# Editing a nanobody against a tellurite methyltransferase

The target was a tellurite methyltransferase from Lentibacillus, possibly just one domain of it: MDIERLAYNIKYYREQNGWTQLQLADLMLVSRSVIAKWENGAVKPDIDALTRMSQLFHISLDRLVSNHRLRDDLMKDAEREYQAGLKPLDAETVALADYLMMHPDVKEQIYHVKDMPFKKQQSLFRLMNAMMQEFDLYHS

The starting binder was a nanobody: QVQLVESGGGLVQVGGSLRLSCVVSGSISNLPLLGWYRQAPGKRREMVADITIFGSTNYAGSVKGRFTISRDNAKKTSYLQMNNVKPEDTGVYYCRLLSRGDYWGQGTQVTVSS

Predicted starting complex, target first:
């Protein structure tokens, strides 16, 4: 089990339900500090906590711990939510999808990054942020 | 000791309405998730609806738009309003409380007749 991937998924599904960390803590019958530690990967939830989260989020335990390709799951979820009208895609997500369709080399690189271990993905994004900040300093 | 007691089941005509109630009793003050499940003869028990203490709801696709779950936190009660019922809604309906423990009622029969 990739603890960094799990921590990301817990935060993702909490936010998809519109819950604060304190609200999830109340539903899980733990402290907000425990939720924060789960979401930053400092502490791994036990099997009872994982089972309870899967029931609260209405997802399978397998999807919560994620052995599936993220792209396939996102496309299926986005299509269902769009067709149901419950959680429509925002304009920035649609614009990003359109950009990636027009730039297949960028799309392939993102697919490669997506398949990296989650910790390496986080490191890459931190480096990208630092480079963008340096560019902004010289540009502004 | 925690007990869940369902009421409101019975015979209802196709297209009709029925309201189920579940009262939670015992030494428990925090009810994070209340739910309703059903089991038709020869089938597995399936989720119908649930509702968090904050009012967030979830429904099985087969009942969306027809059934409504609600709760009264002061009375420790959950309700399932069943509208426009169909023959496939026939079964035993169970109340569920997911707290530190997982608690179930004894069930109430709902029979949809044509």
């Amino acid at each position: 089990m990739d603890i960094e991937r799990l921590a990301y998924n817990i935060k993702y599904y909490r936010e998809q339900n519109g819950w604060t960390q304190l609200q999830l803590a109340d539903l899980m019958l733990v402290s907000r500090s425990v939720i924060a530690k789960w979401e930053n990967g400092a502490v791994k939830p036990d099997i009872d906590a994982l089972t309870r989260m899967s029931q609260l989020f209405h997802i399978s335990l397998d999807r919560l711990v994620s052995n599936h390709r993220l792209r396939d799951d996102l496309m299926k979820d986005a299509e269902r939510e769009y067709q149901a009208g419950l959680k429509p895609l925002d304009a920035e997500t649609v614009a990003l999808a359109d950009y990636l369709m027009m730039h297949p080399d960028v799309k392939e690189q993102i697919y490669h990054v997506k398949d990296m271990p989650f910790k390496k993905q986080q490191s890459l994004f931190r480096l990208m942020n630092a480079m963008m900040q340096e560019f902004d300093l010289y540009h502004s | 000791q925690v007990q869940l007691v369902e009421s409101g089941g019975g015979l209802v005509q196709v297209g009709g309405s029925l309201r189920l109630s579940c009262v939670v009793s015992g030494s428990i003050s925090n009810l994070p998730l209340l739910g309703w499940y059903r089991q038709a003869p020869g089938k597995r028990r399936e989720m119908v609806a649930d509702i968090t203490i904050f009012g967030s709801t979830n429904y099985a696709g087969s009942v969306k738009g027809r059934f409504t779950i609600s709760r009264d936190n002061a009375k420790k009660t959950s309700y399932l309003q069943m509208n426009n019922v169909k023959p496939e809604d026939t079964g035993v309906y169970y109340c569920r409380l997911l707290s530190r423990g997982d608690y179930w009622g004894q069930g109430t029969q709902v029979t949809v007749s044509s």

The site comprised the target's helical residues Gln23, Asp26, Leu27, Arg52, Gln55 and Leu56, plus its loop residues Trp19, Leu29 and His58. The nanobody's CDR1 lay against the leucines, CDR2 stretched from Asp26 past Trp19 to His58, and CDR3 met Leu29, Arg52 and Gln55. Residues are numbered sequentially along each chain, not by an antibody scheme.

All structures and binding effects here were model predictions, and experiments might show something different.

## Mutant 1: R100W

R100W, in CDR3, was predicted to bind more weakly than the starting design. The binder's Arg100 had rested against the target's Leu29 and hydrogen-bonded to its backbone. Tryptophan kept the nonpolar contact but lost the bond, perhaps because its rigid ring could not follow arginine's flexible reach.

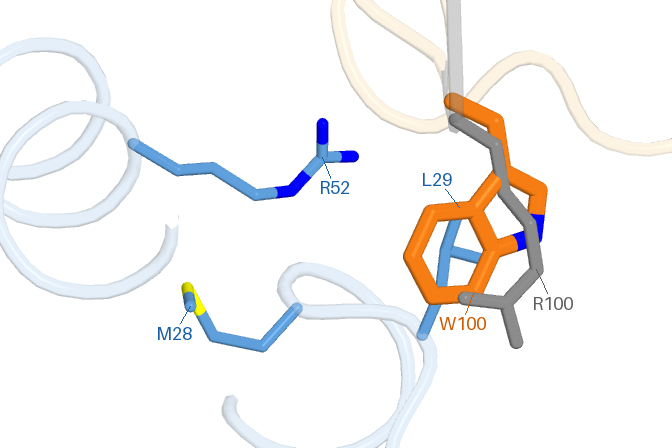
R100W beside the target's Met28, Leu29 and Arg52, with the old side chain gray, the new one orange and target residues blue. Dashes in these pictures mark polar contacts in a single prediction; a bond that most other predictions lack is treated as absent in the text.

## Mutant 2: S99K

S99K was computed to be highly unfavorable. Ser99, in CDR3, had formed a backbone hydrogen bond with the target's Arg52, whereas the lysine mutant could not be placed reliably. A long, positive side chain so near an arginine may have brought crowding or repulsion.

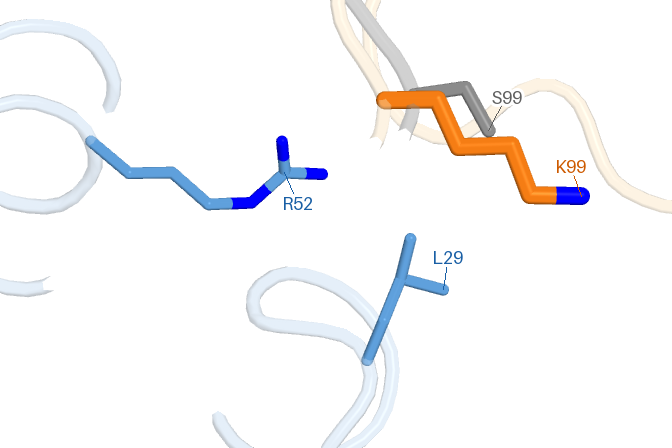
S99K laid onto the earlier pose, near the target's Leu29 and Arg52.

## Mutant 3: S56D and N58Y

With S56D and N58Y together in CDR2, the modelled interaction got weaker. The binder's Ser56 had hydrogen-bonded to the target's Trp19, and its Asn58 had leaned on the target's His58. The mutant adopted a different pose, in which Asp56 formed a salt bridge with the target's Arg52 and Tyr58 only grazed Leu29. Neither edit could be blamed individually.

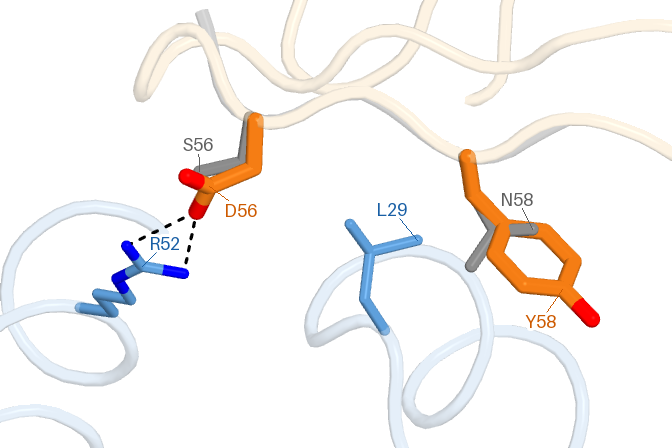
S56D and N58Y near the target's Leu29 and Arg52, with the old binder laid onto the new pose.

## Mutant 4: I53F

I53F was predicted to bind much worse. Ile53, in CDR2, had only brushed the target's Leu27, and with phenylalanine no dependable pose emerged. Such a marginal contact did not explain the loss, though the ring might have disturbed the binder's neighboring Thr52 and Phe54, which both touched Leu27.

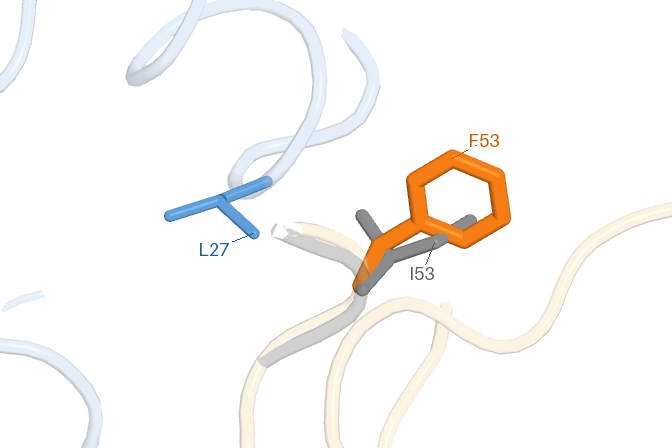
I53F laid onto the earlier pose, beside the target's Leu27.

## Mutant 5: N58D

N58D was inferior by the score. The binder's Asn58 had sat against the target's His58, but aspartate left the pose uncertain. Since the two side chains are similar in size, the added negative charge was a plausible cause, particularly with the binder's Asp50 already engaging that histidine.

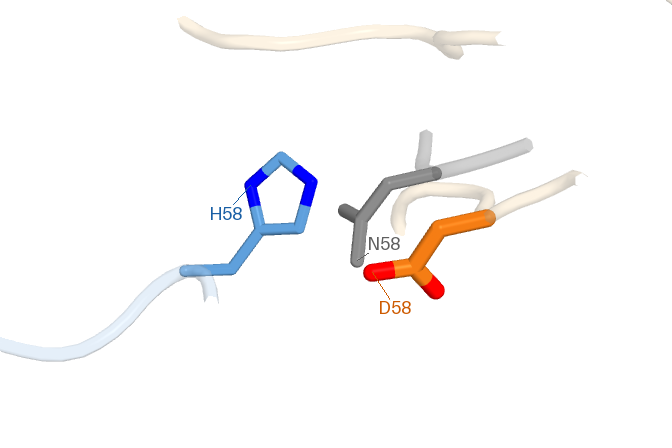
N58D beside the target's His58.

## Mutant 6: N30R and S56D

The pairing of N30R and S56D was predicted to bind more tightly, replacing the starting design as the running best. In CDR1, Asn30 had hardly reached the target's Asp26 and Leu29. Arginine formed a salt bridge with the first and laid its long chain against the second. In CDR2, Asp56 preserved serine's hydrogen bond to the target's Trp19. The salt bridge was an appealing explanation, but neither edit was tested alone.

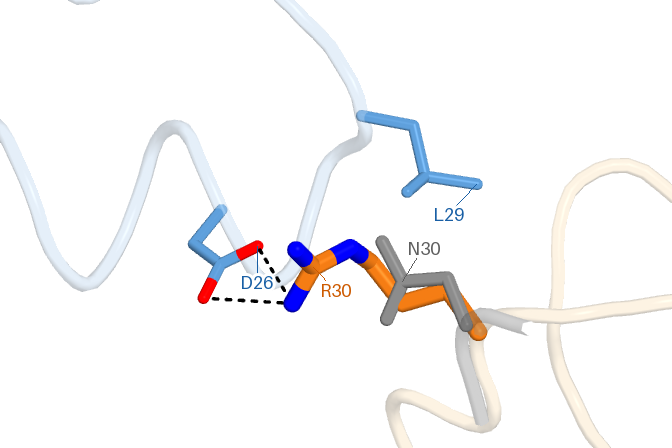
N30R with the target's Asp26 and Leu29.

## Mutant 7: R30Y and L33Y

Two CDR1 edits, R30Y and L33Y, were computed to be unfavorable against the new running best. Tyr30 still touched the target's Leu29, but traded the Asp26 salt bridge for a hydrogen bond to that residue's backbone. Tyr33 barely reached the target's Leu56, where leucine had fitted closely. The binder's Leu98 gained contact with the target's Arg52, while Pro32 lost its contact and Arg100 its hydrogen bond with Leu29. Either tyrosine could have been responsible.

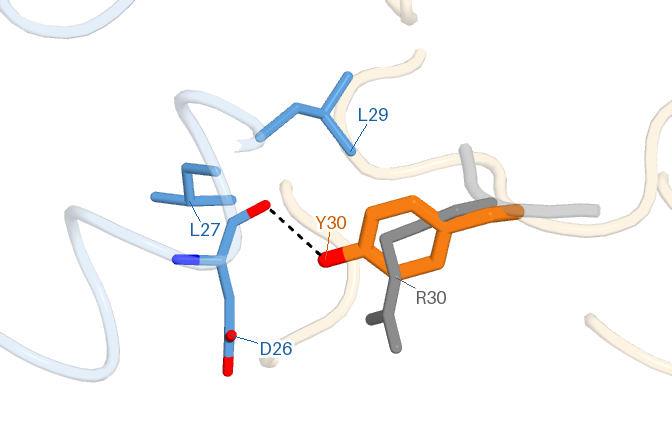
R30Y with the target's Asp26, Leu27 and Leu29.

## Mutant 8: N58Y

N58Y on its own strengthened the modelled interaction and was carried forward. Like asparagine, tyrosine lay against the target's His58, and its ring probably offered a broader surface. The binder's Leu98 also picked up contact with the target's Arg52, while Arg100 lost its hydrogen bond to the Leu29 backbone, so that bond was apparently dispensable. Context seemed to matter: mutant 3 had carried both Asp56 and Tyr58, but without Arg30 and in another pose.

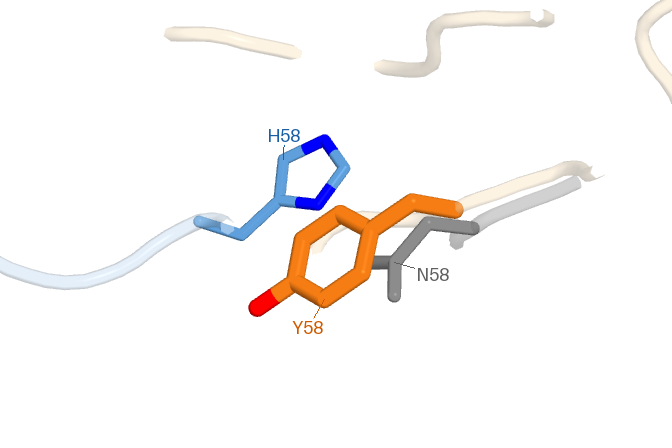
N58Y beside the target's His58.

## Mutant 9: D56E and R100L

Combining D56E and R100L gave a design predicted to bind far more weakly. Local contacts explained little. Glu56, like aspartate, touched and hydrogen-bonded to the target's Trp19, and Leu100, like arginine, rested on the target's Leu29. However, the binder's Ser99 lost its backbone bond to the target's Arg52, suggesting that CDR3 had shifted.

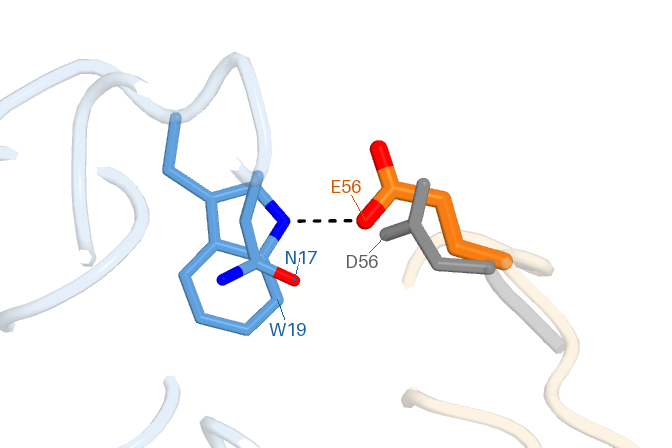
D56E with the target's Asn17 and Trp19.

## Mutant 10: R96Y and L98M

R96Y and L98M, both in CDR3, were together superior by the score and joined the running best. Tyr96 kept arginine's hydrogen bond to the target's Gln55. Met98 retained leucine's contacts with the target's Arg52 and Gln55 and also reached its Leu56. Methionine's flexible chain may have filled this patch better, and shedding a positive charge may have helped near Arg52, but the contributions could not be separated.

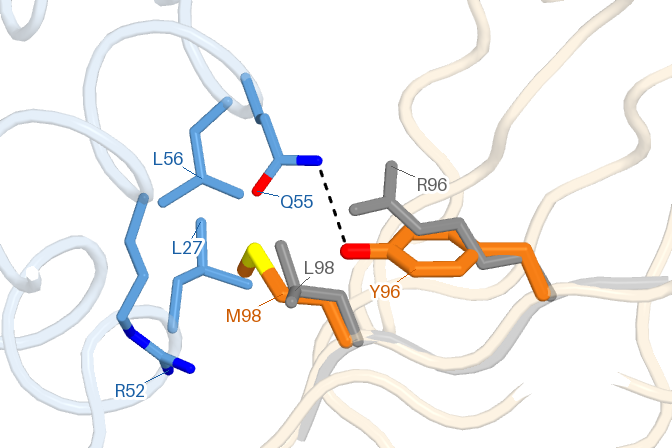
L98M and R96Y with the target's Leu27, Arg52, Gln55 and Leu56.

## Mutant 11: L33V and I53T

With L33V and I53T, the modelled interaction weakened. Val33 only skimmed the target's Leu56, which the longer leucine had met properly. Thr53, like isoleucine, stayed at the fringe of the target's Leu27. The binder's Tyr96 also lost its hydrogen bond to the target's Gln55. Valine may have been too short, although a cost from threonine could not be excluded.

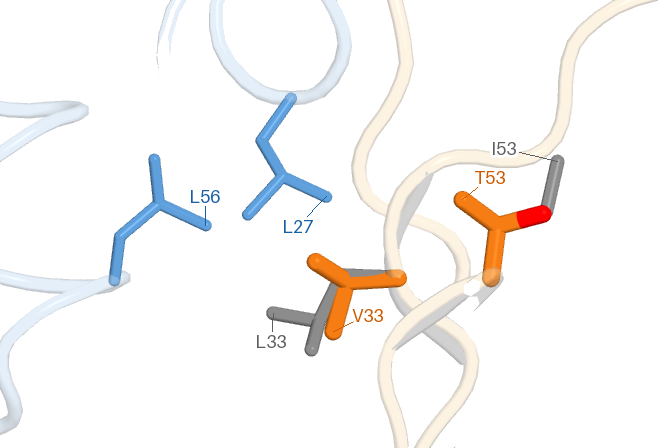
L33V and I53T near the target's Leu27 and Leu56, with the old binder laid onto the new pose.

## Mutant 12: P32R and Y58F

The mutant carrying P32R and Y58F was predicted to bind worse. Arg32 kept proline's contacts with the target's Leu27 and Leu29, adding a salt bridge to Asp26 and a hydrogen bond to its backbone. Phe58 stayed against the target's His58. Elsewhere, the binder's Tyr96 settled against the target's Gln55, and its Asp102 paired with Arg52. Yet Leu33 lost contact with the target's Leu56, and Ser99 lost its bond to Arg52. The new charge pairs apparently did not make up for the disrupted fit.

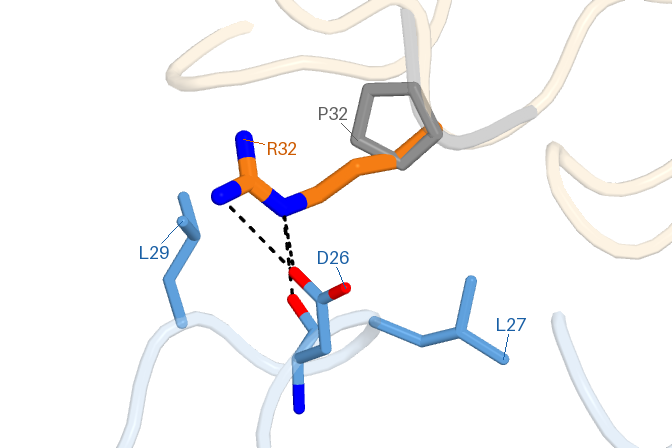
P32R with the target's Asp26, Leu27 and Leu29, the old binder laid onto the new pose.

## Mutant 13: D56Y

D56Y was computed to be unfavorable. Tyrosine still lay against the target's Trp19 but lacked aspartate's hydrogen bond. Serine, aspartate and glutamate had all been able to make that bond, suggesting that this position benefited more from a well-placed acceptor than from aromatic bulk.

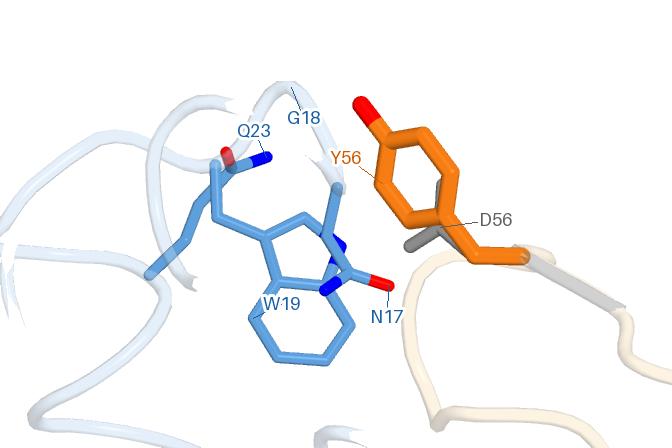
D56Y near the target's Asn17, Gly18, Trp19 and Gln23, with the old binder laid onto the new pose.

## Mutant 14: Y58D and S99P

Y58D with S99P was markedly inferior by the score. No trustworthy pose was found, so neither Tyr58's contact with the target's His58 nor Ser99's bond to the target's Arg52 had a clear replacement. Aspartate at binder position 58 had already fared poorly alone, and proline may also have constrained the CDR3 backbone.

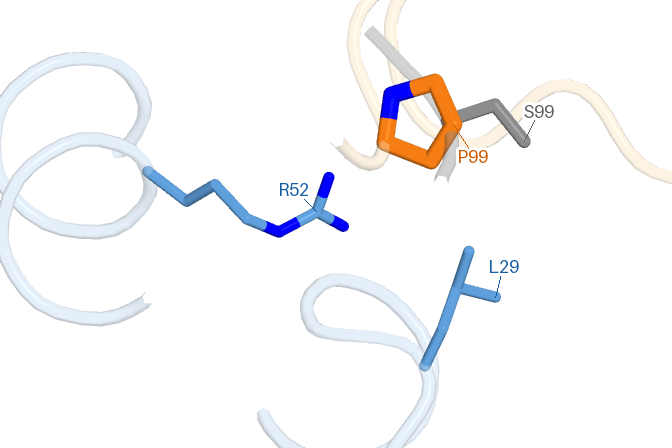
S99P laid onto the earlier pose, near the target's Leu29 and Arg52.

## Mutant 15: L33F and M98Y

L33F plus M98Y was predicted to bind much more weakly. Phe33 kept contact with the target's Leu56 and added Gln55, but Tyr98 touched only Arg52, giving up methionine's contacts with Gln55 and Leu56. The binder's Tyr96 moved against Gln55, while Ser99 lost its backbone bond to Arg52. Two rings may have been too bulky for this shared patch.

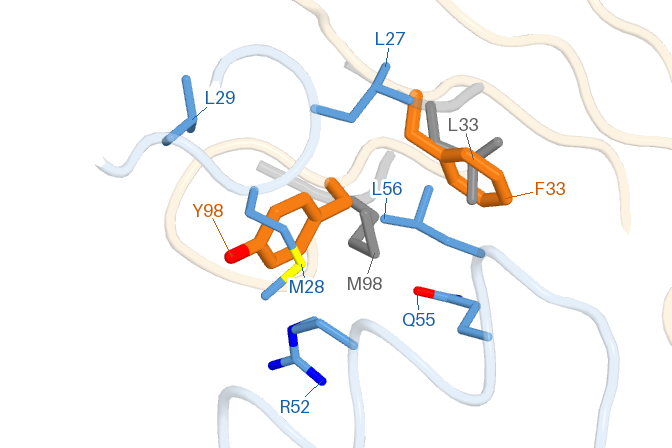
M98Y and L33F with the target's Leu27, Met28, Leu29, Arg52, Gln55 and Leu56.

## The final design

The overall best was mutant 10, carrying N30R, S56D, N58Y, R96Y and L98M. It had a confidently modelled interface and was predicted to bind far more tightly than the starting design.

Its sequence was: QVQLVESGGGLVQVGGSLRLSCVVSGSISRLPLLGWYRQAPGKRREMVADITIFGDTYYAGSVKGRFTISRDNAKKTSYLQMNNVKPEDTGVYYCYLMSRGDYWGQGTQVTVSS

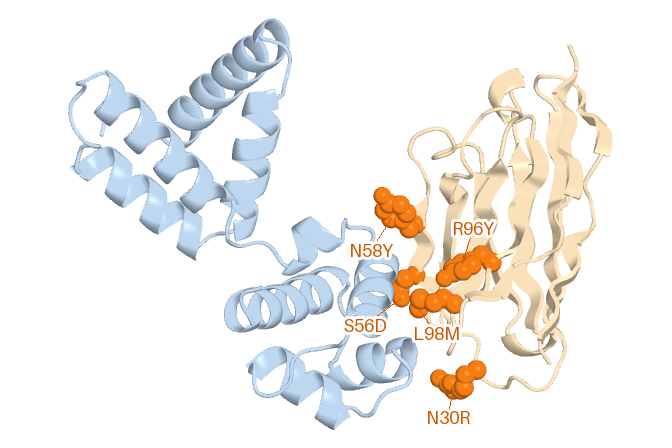
The final complex, with the target pale blue, the binder pale orange and side chains that differ from the start as orange spheres.

## What this target wants

In CDR1, the predictions favored Arg30 opposite the target's Asp26, with compact Pro32 and aliphatic Leu33 covering its leucines. In CDR2, they favored a hydrogen-bond acceptor such as Asp56 at the target's Trp19, and Tyr58 against its His58. The binder's Asp50, Thr52 and Phe54 supported this face but were never varied.

In CDR3, the favored arrangement had Tyr96 bonding to the target's Gln55, flexible Met98 spanning its Arg52, Gln55 and Leu56, and Arg100 against its Leu29. Small Ser99 appeared important, since every mutant that lost its backbone bond to Arg52 was computed to be worse.

Single edits argued against aromatic replacements at binder positions 53, 56 and 100, aspartate at 58 and lysine at 99. Paired edits cautioned, less directly, against shortening Leu33, putting rings at 33 or 98, and adding salt bridges at the expense of the existing fit.